# Optimizing a nanobody against an L7Ae-family ribosomal protein

The target is a ribosomal L7Ae/L30e/S12e/Gadd45 family protein from Lactobacillaceae.

Target sequence: MNNQKYLNLIGIAKRAGKVVTGEAIILNAIRKHHVALLIIASDTGQATTKKFIDKAGSYNVTYHHLITRQQLSDAIGAPRTMIGITDRGFAKKLTEIKNN

Starting nanobody, numbered sequentially along the chain: QVQLQESGGGLVQAGGSLRLSCVASGRTSSLAYAVWFRQAPGKERKFVAAIADTITMYAESVKGRFTISRDNAKNTVHLQMNSLKPEDTAVYYCHSRDYRTLADYWGKGTQVTVSS

This is the structural model for those sequences.
């Protein structure tokens, strides 16, 4: 997987207004089917990781658990352990980059 | 340091076309991507189109009408805008980010006005 292409696209998605942040906001967005892709930093604590992966699974939301908190935060421009991608086009491209 | 300069804006009738350019100068070798945003008076800045390497993304409102492209030899990104509508009226901004230093760069903008 090309991490820099992946991180760049996250950065674009954030600036395009296609990212939601904050655990409560992300959970609510998942319940409302507004999250096309959940991205969780690979170094997130086990309990939080399980909580969000289980929630994503319950609502058939794809998740990625690949990049570190530092990488995610650098791409976003603020400290973040997880984000929700709200746009299906961005989610599709991020998944395509992940699989290559 | 990097400077971004937009050009190509102007007044055009609905249905017409404009081609915007964004020229990057300075230490450009690690710029990750280029993005076009637009901002109408009193409104928030909105995403229009982006290009990173071979990947292009477009806002739904401009798909099929706008095309983003890059000329790496001239450090220039273009936005070809066809079938323009009055709702495309805005100041268009070019944005990029250095992936090594994490610095964000913005141009000063170019006005696009589409009359009915």
């Amino acid at each position: 997987m090309n991490n820099q292409k992946y991180l760049n696209l996250i950065g674009i998605a954030k600036r395009a207004g296609k990212v939601v942040t904050g655990e409560a906001i992300i959970l609510n967005a998942i319940r409302k089917h507004h999250v096309a892709l959940l991205i969780i930093a690979s170094d997130t604590g086990q309990a939080t990781t399980k909580k969000f992966i289980d929630k994503a699974g319950s609502y058939n939301v794809t998740y990625h658990h690949l990049i570190t908190r530092q990488q995610l935060s650098d791409a976003i421009g603020a400290p973040r352990t997880m984000i929700g991608i709200t746009d299906r086009g961005f989610a599709k491209k991020l998944t395509e980059i992940k699989n290559n | 340091q990097v400077q971004l300069q937009e050009s190509g804006g102007g007044l055009v009738q609905a249905g017409g076309s404009l081609r915007l350019s964004c020229v990057a100068s300075g230490r450009t070798s690690s710029l990750a991507y280029a993005v076009w945003f637009r901002q109408a008076p009193g409104k928030e800045r909105k995403f229009v189109a982006a290009i990173a390497d071979t990947i292009t993304m477009y806002a739904e409102s401009v798909k099929g009408r706008f095309t983003i492209s890059r000329d790496n030899a001239k450090n220039t990104v273009h936005l070809q805008m066809n079938s323009l509508k009055p709702e495309d009226t805005a100041v268009y901004y070019c944005h990029s980010r250095d992936y090594r230093t994490l610095a964000d760069y913005w141009g000063k903008g170019t006005q696009v006005t589409v009359s009915s």

Nothing here was measured in a laboratory: the structures are computed, and each effect was called from a structure prediction model's own scoring of the interface.

1. The first mutant combined R to K at position 97 with L to V at position 102, both in CDR3. Scored against the starting design, the pair was predicted to be detrimental, by a plain margin. R97 had packed against the target's R15 despite the like charge, and its side chain had hydrogen-bonded to the backbone of the target's D74. K97 kept that hydrogen bond but lost the packing, while V102 made only a marginal contact with D74, where L102 had packed. Valine's smaller side chain probably contributed to that second loss. The starting design remained the running best.

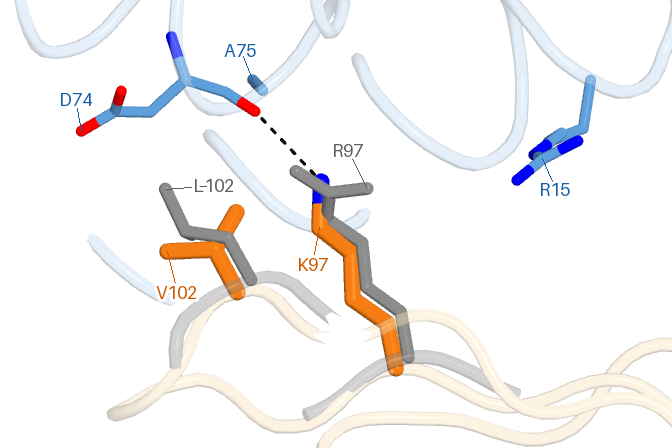
R97K and L102V beside the target's R15, D74 and A75, with the old side chains in gray, the new ones in orange and the target's residues in blue. Throughout, dashed lines are the polar contacts of just the one model drawn; the description keeps to bonds found in a majority of the models.

2. Next came A to H at position 32 and Y to S at position 33, neighbors in CDR1. With both in place, binding to the target was predicted to get much worse. Y33 had packed on the target's N8 and I12; S33 kept only a hydrogen bond to N8. H32 held no steady contact, and A32 had offered little more than a touch on N8. The likely cost was the tyrosine's broad aromatic surface, which a small polar serine cannot replace. The running best was unchanged.

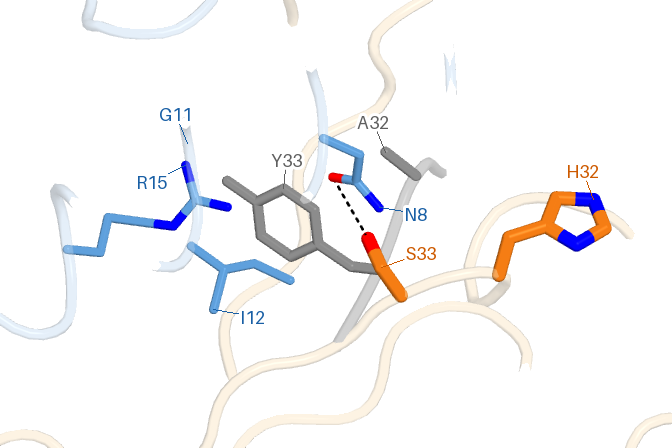
Y33S and A32H near the target's N8, G11, I12 and R15.

3. Position 33 was changed again, Y to I, along with A to V at position 50 in CDR2. With these replacements, the binder was modelled as gripping the target far worse. Y33 had covered the target's N8 and I12, and A50 had also packed on I12. The model could not place the mutant reliably against the target, so its new contacts cannot be read. Isoleucine is greasy but not aromatic, and valine is bulkier than alanine; either change might have mattered, and the pair does not separate them. The running best stood.

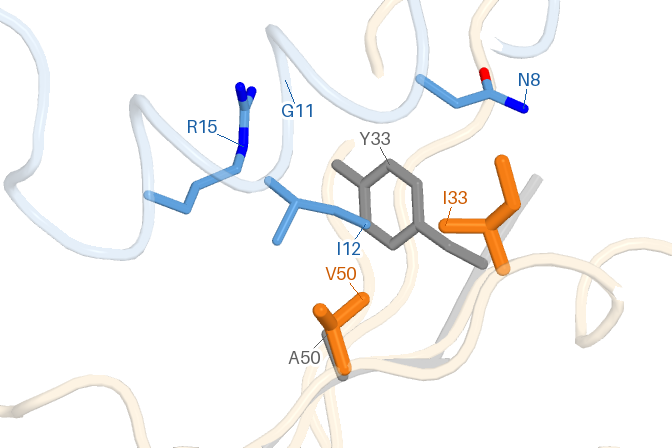
Y33I and A50V near the target's N8, G11, I12 and R15, with the mutant laid onto the earlier design's pose.

4. This mutant joined M to W at position 57 in CDR2 with R to N at position 97 in CDR3. Its grip on the target was predicted to be much looser than before. M57 had packed on the target's G89, F90 and K93, while R97 had met R15 and the backbone of D74. No trustworthy placement emerged for the mutant, so the contacts cannot show which replacement did the damage. One plausible reason is that asparagine is too short to do arginine's work. The running best was kept.

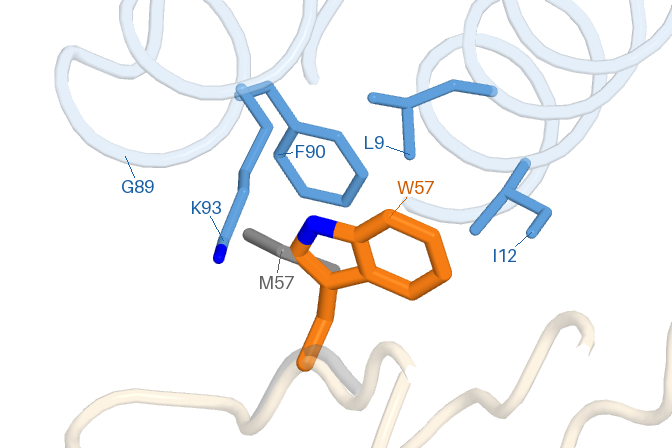
M57W near the target's L9, I12, G89, F90 and K93, with the mutant laid onto the earlier design's pose.

5. Y to M at position 33 was then paired with M to S at position 57. The mutant was scored as strongly detrimental in the prediction. M33 did find packing, on the target's K5, N8 and L9, but I12 was gone from its contacts. S57 kept F90 and lost G89 and K93. The whole binder shifted, and the binder's D53 exchanged its salt bridge with the target's K5 for one with K93. The small, polar serine probably gave up useful greasy contact, though the shift blurs the cause. The running best did not change.

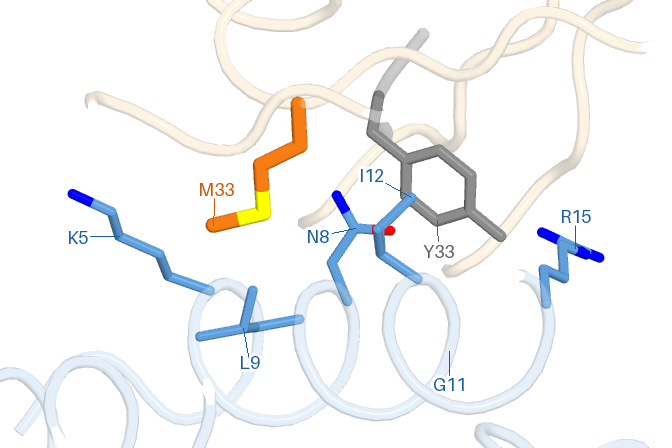
Y33M near the target's K5, N8, L9, G11, I12 and R15.

6. A to S at position 32 and R to D at position 97 were tried together. When it came to this pair, binding was predicted to get much worse. D97 packed on the target's R15 and formed a salt bridge with it, replacing a like-charge pairing with an attractive one. Yet the hydrogen bond to the backbone of D74 disappeared, as did the binder's D53 salt bridge with K5. S32 made no steady contact. The new charge pair evidently did not make up for the other losses in the model. The running best was retained.

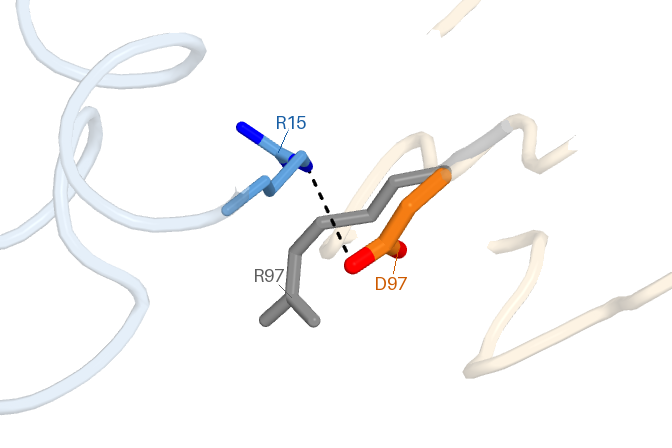
R97D at the target's R15, with the old binder laid onto the new pose.

7. The next mutant carried A to W at position 32 and M to L at position 57. With them, the binder was expected to hold the target far worse. W32 gained packing on the target's N8, where A32 had barely reached. L57 still packed on F90 and K93 but lost G89. These modest contact changes do not explain so large a drop; the bulk of tryptophan may have been awkward in CDR1, but that is only a guess. The running best remained in place.

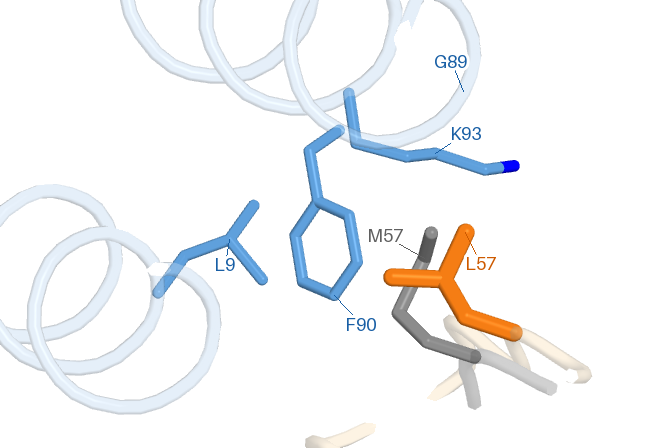
M57L near the target's L9, G89, F90 and K93.

8. A to T at position 52 in CDR2 was combined with H to V at position 95 in CDR3. The mutant's grip on the target was predicted to be looser than before, a plain loss rather than a large one. T52 touched the target's I12 as faintly as A52 had, and V95 lost H95's slight contact with R15. Elsewhere, the binder's V35 and F47 lost their packing on I12 and F90, while I55 gained L9. Threonine's small side chain apparently added no useful reach. The running best was unaltered.

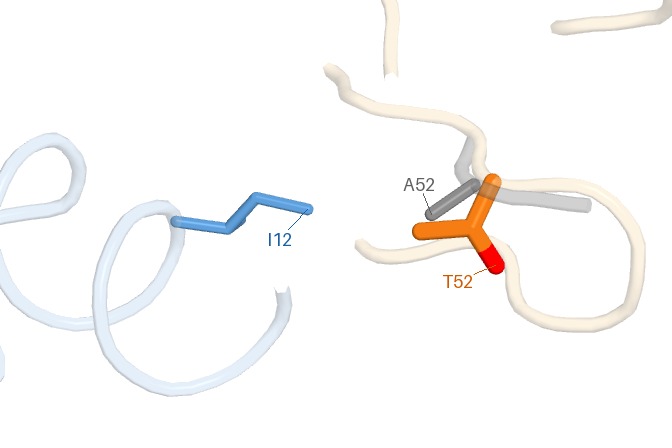
A52T near the target's I12.

9. Here D to L at position 53, in CDR2, was tested alone. Scored by itself, it was predicted to be detrimental, again by a plain margin. D53 had both packed on the target's K5 and formed a salt bridge with it; L53 kept the packing but not the salt bridge. An uncharged side chain cannot pair with a lysine's positive charge, which is the likeliest reason for the loss. The running best kept D53.

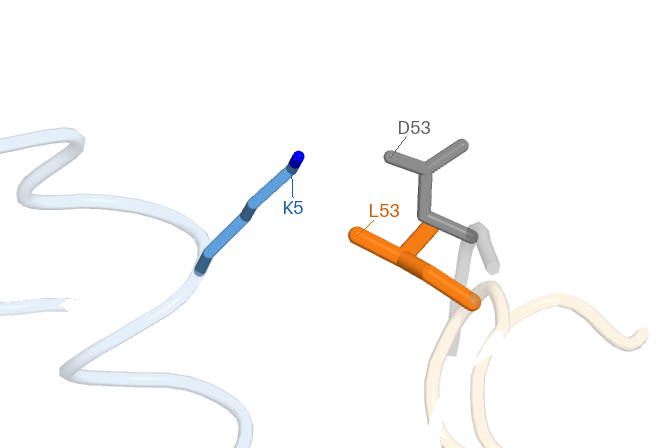
D53L at the target's K5.

10. Two CDR3 replacements followed: R to E at position 97 and Y to H at position 99. When it came to this pair, predicted binding got much worse. R97 had contacted the target's R15 and the backbone of D74, and Y99 had packed on Q4. The model gave no dependable placement for the mutant, so neither new side chain's contacts can be judged. Swapping a positive charge for a negative one near acidic D74 may have been unfavorable. The running best stayed put.

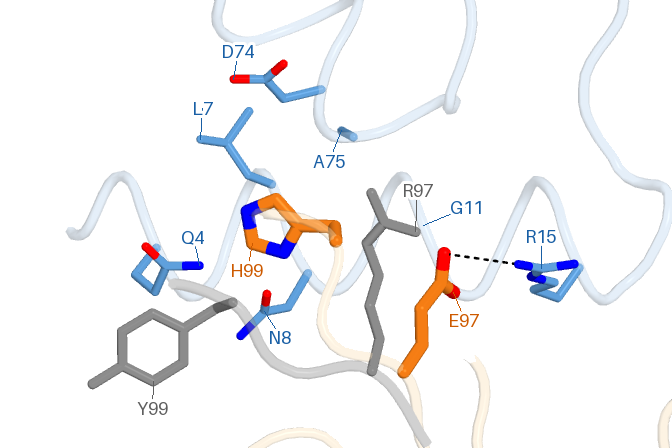
R97E and Y99H near the target's Q4, L7, N8, G11, R15, D74 and A75.

11. Y to W at position 33 in CDR1 was joined with A to F at position 52 in CDR2. With both, the binder was predicted to grip the target better, and this mutant became the new running best. W33 kept the target's N8 and I12 and added G11 and R15. F52 packed on K5, N8, L9 and I12, where A52 had only brushed I12. The binder's Y99 lost Q4. The larger aromatic surfaces probably drove the gain, but the share owed to each is unknown.

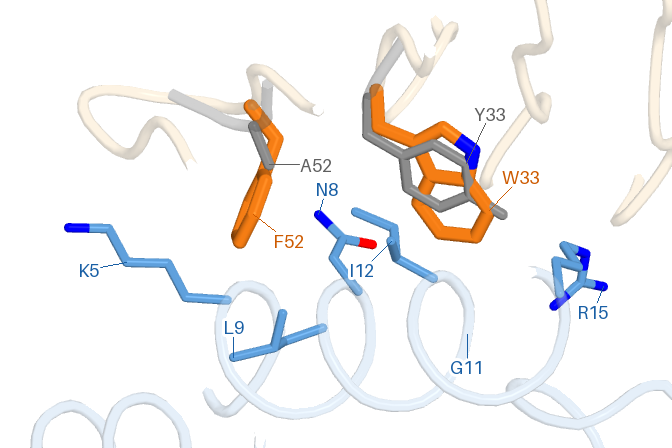
Y33W and A52F near the target's K5, N8, L9, G11, I12 and R15.

12. On this new background, R to Q at position 97 was tried alone. The mutant's grip on the target was predicted to be looser than before, by a plain margin. R97 had packed on the target's R15 and hydrogen-bonded to the backbone of D74 and A75. Q97 lost those hydrogen bonds and scarcely met R15. The binder's W33 also lost N8 and G11. Glutamine is shorter and uncharged, so it probably could not span the same contacts. The running best kept R97.

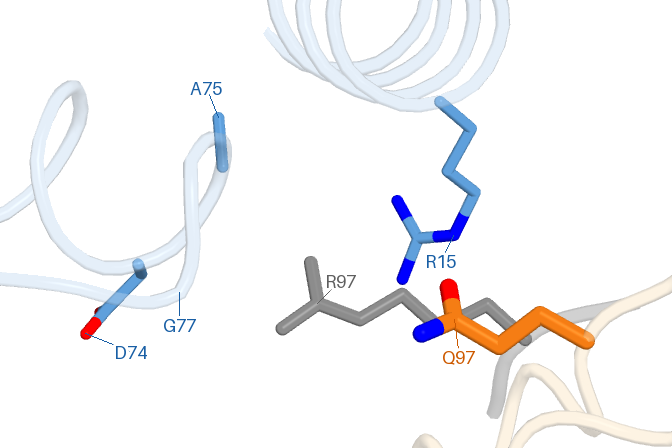
R97Q near the target's R15, D74, A75 and G77.

13. F to A at position 52 was combined with D to M at position 104 in CDR3. The mutant was scored as strongly detrimental, again in prediction only. A52 kept faint touches on the target's N8 and I12 and lost the packing on K5 and L9. M104 packed on R15 but could not form D104's salt bridge with it. Lost aromatic surface and lost charge pairing are both plausible causes, and this pair cannot divide the blame. The running best was unchanged.

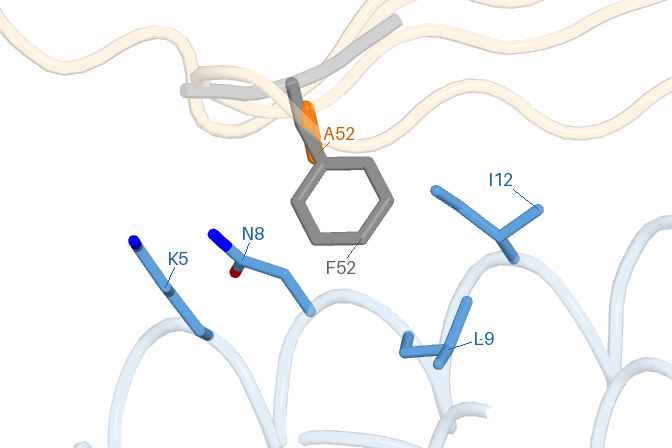
F52A near the target's K5, N8, L9 and I12.

14. Position 104 was then changed alone, D to G. When it came to this replacement, binding was predicted to get much worse. D104's salt bridge with the target's R15 vanished, and G104 made no steady contact of its own. The binder's W33 also lost G11 and R15, and A50 lost I12. Glycine has no side chain with which to answer R15's positive charge, the simplest explanation for the drop. The running best held on to D104.

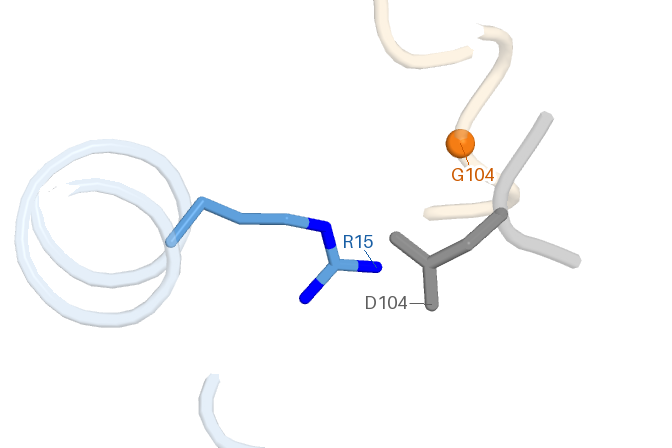
D104G at the target's R15.

15. I to Q at position 55 in CDR2 came with L to R at position 102 in CDR3. With these, the binder was modelled as gripping the target far worse. Q55 kept the target's K93 but lost I97, where the greasy I55 had packed. R102 still packed on D74 and added a salt bridge with it. Meanwhile the binder's W33 and R97 lost packing on R15, and A50 lost I12. Polar glutamine probably suited I97 poorly, though the pair leaves that unproven. The running best stood.

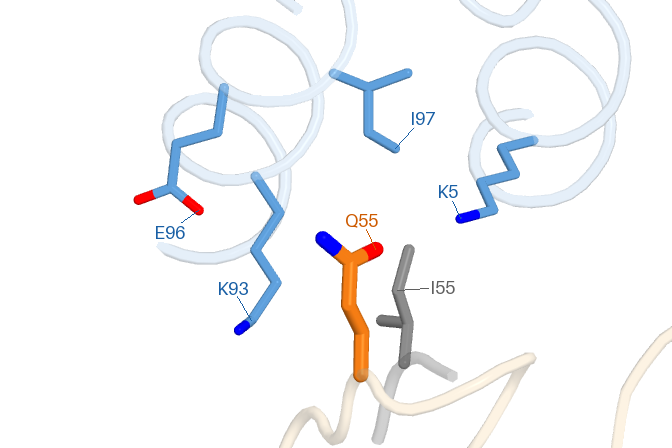
I55Q near the target's K5, K93, E96 and I97.

16. Finally, T to D at position 54 in CDR2 was tried alone. The mutant's grip on the target was predicted to be tighter than before, and it became the running best. T54 had made no steady contact; D54 formed a salt bridge with the target's K5. The neighboring D53 gave up its own salt bridge with K5 while still packing there. The number of salt bridges therefore did not rise, but a second negative charge near the lysine may have helped.

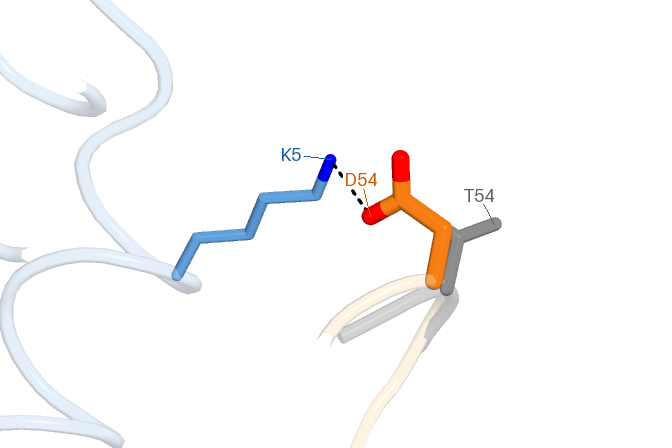
T54D at the target's K5.

The overall best design is this last mutant, with Y33W, A52F and T54D. It was predicted to bind far better than the starting design.

Final nanobody: QVQLQESGGGLVQAGGSLRLSCVASGRTSSLAWAVWFRQAPGKERKFVAAIFDDITMYAESVKGRFTISRDNAKNTVHLQMNSLKPEDTAVYYCHSRDYRTLADYWGKGTQVTVSS

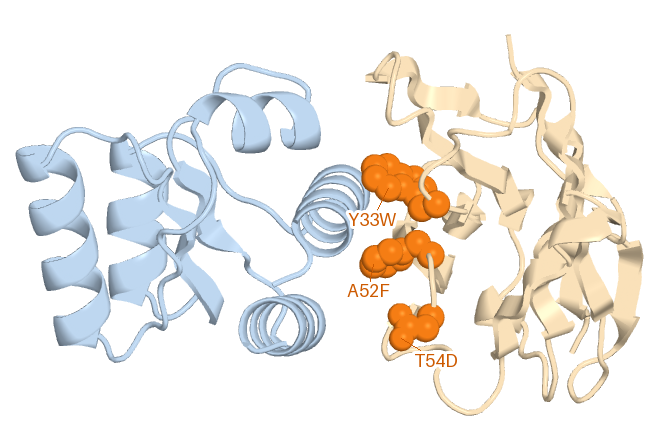
The whole final complex, with the target in pale blue, the binder in pale orange and the side chains that differ from the start as orange spheres.

The predictions favor a binder that lays broad aromatic side chains over the target's helical surface around N8, L9 and I12. W33 and F52 do this, although their gain came as a pair. Next to them, the predictions favor acids at 53 and 54 facing K5; an uncharged leucine at 53 lost ground on its own.

At R15, an acid at 104 looks essential, since glycine alone cost a great deal. R97 is worth keeping despite its like charge: glutamine alone was worse, and lysine, asparagine, aspartate and glutamate all fell short in pairs.

Greasy side chains at 55, 57 and 102 appear to suit their places near I97, F90 and D74, but every replacement there was tested alongside another, so that advice is tentative. The things to avoid are small or polar residues at 33, loss of the acid at 104, and trading R97 for a shorter side chain or an acid.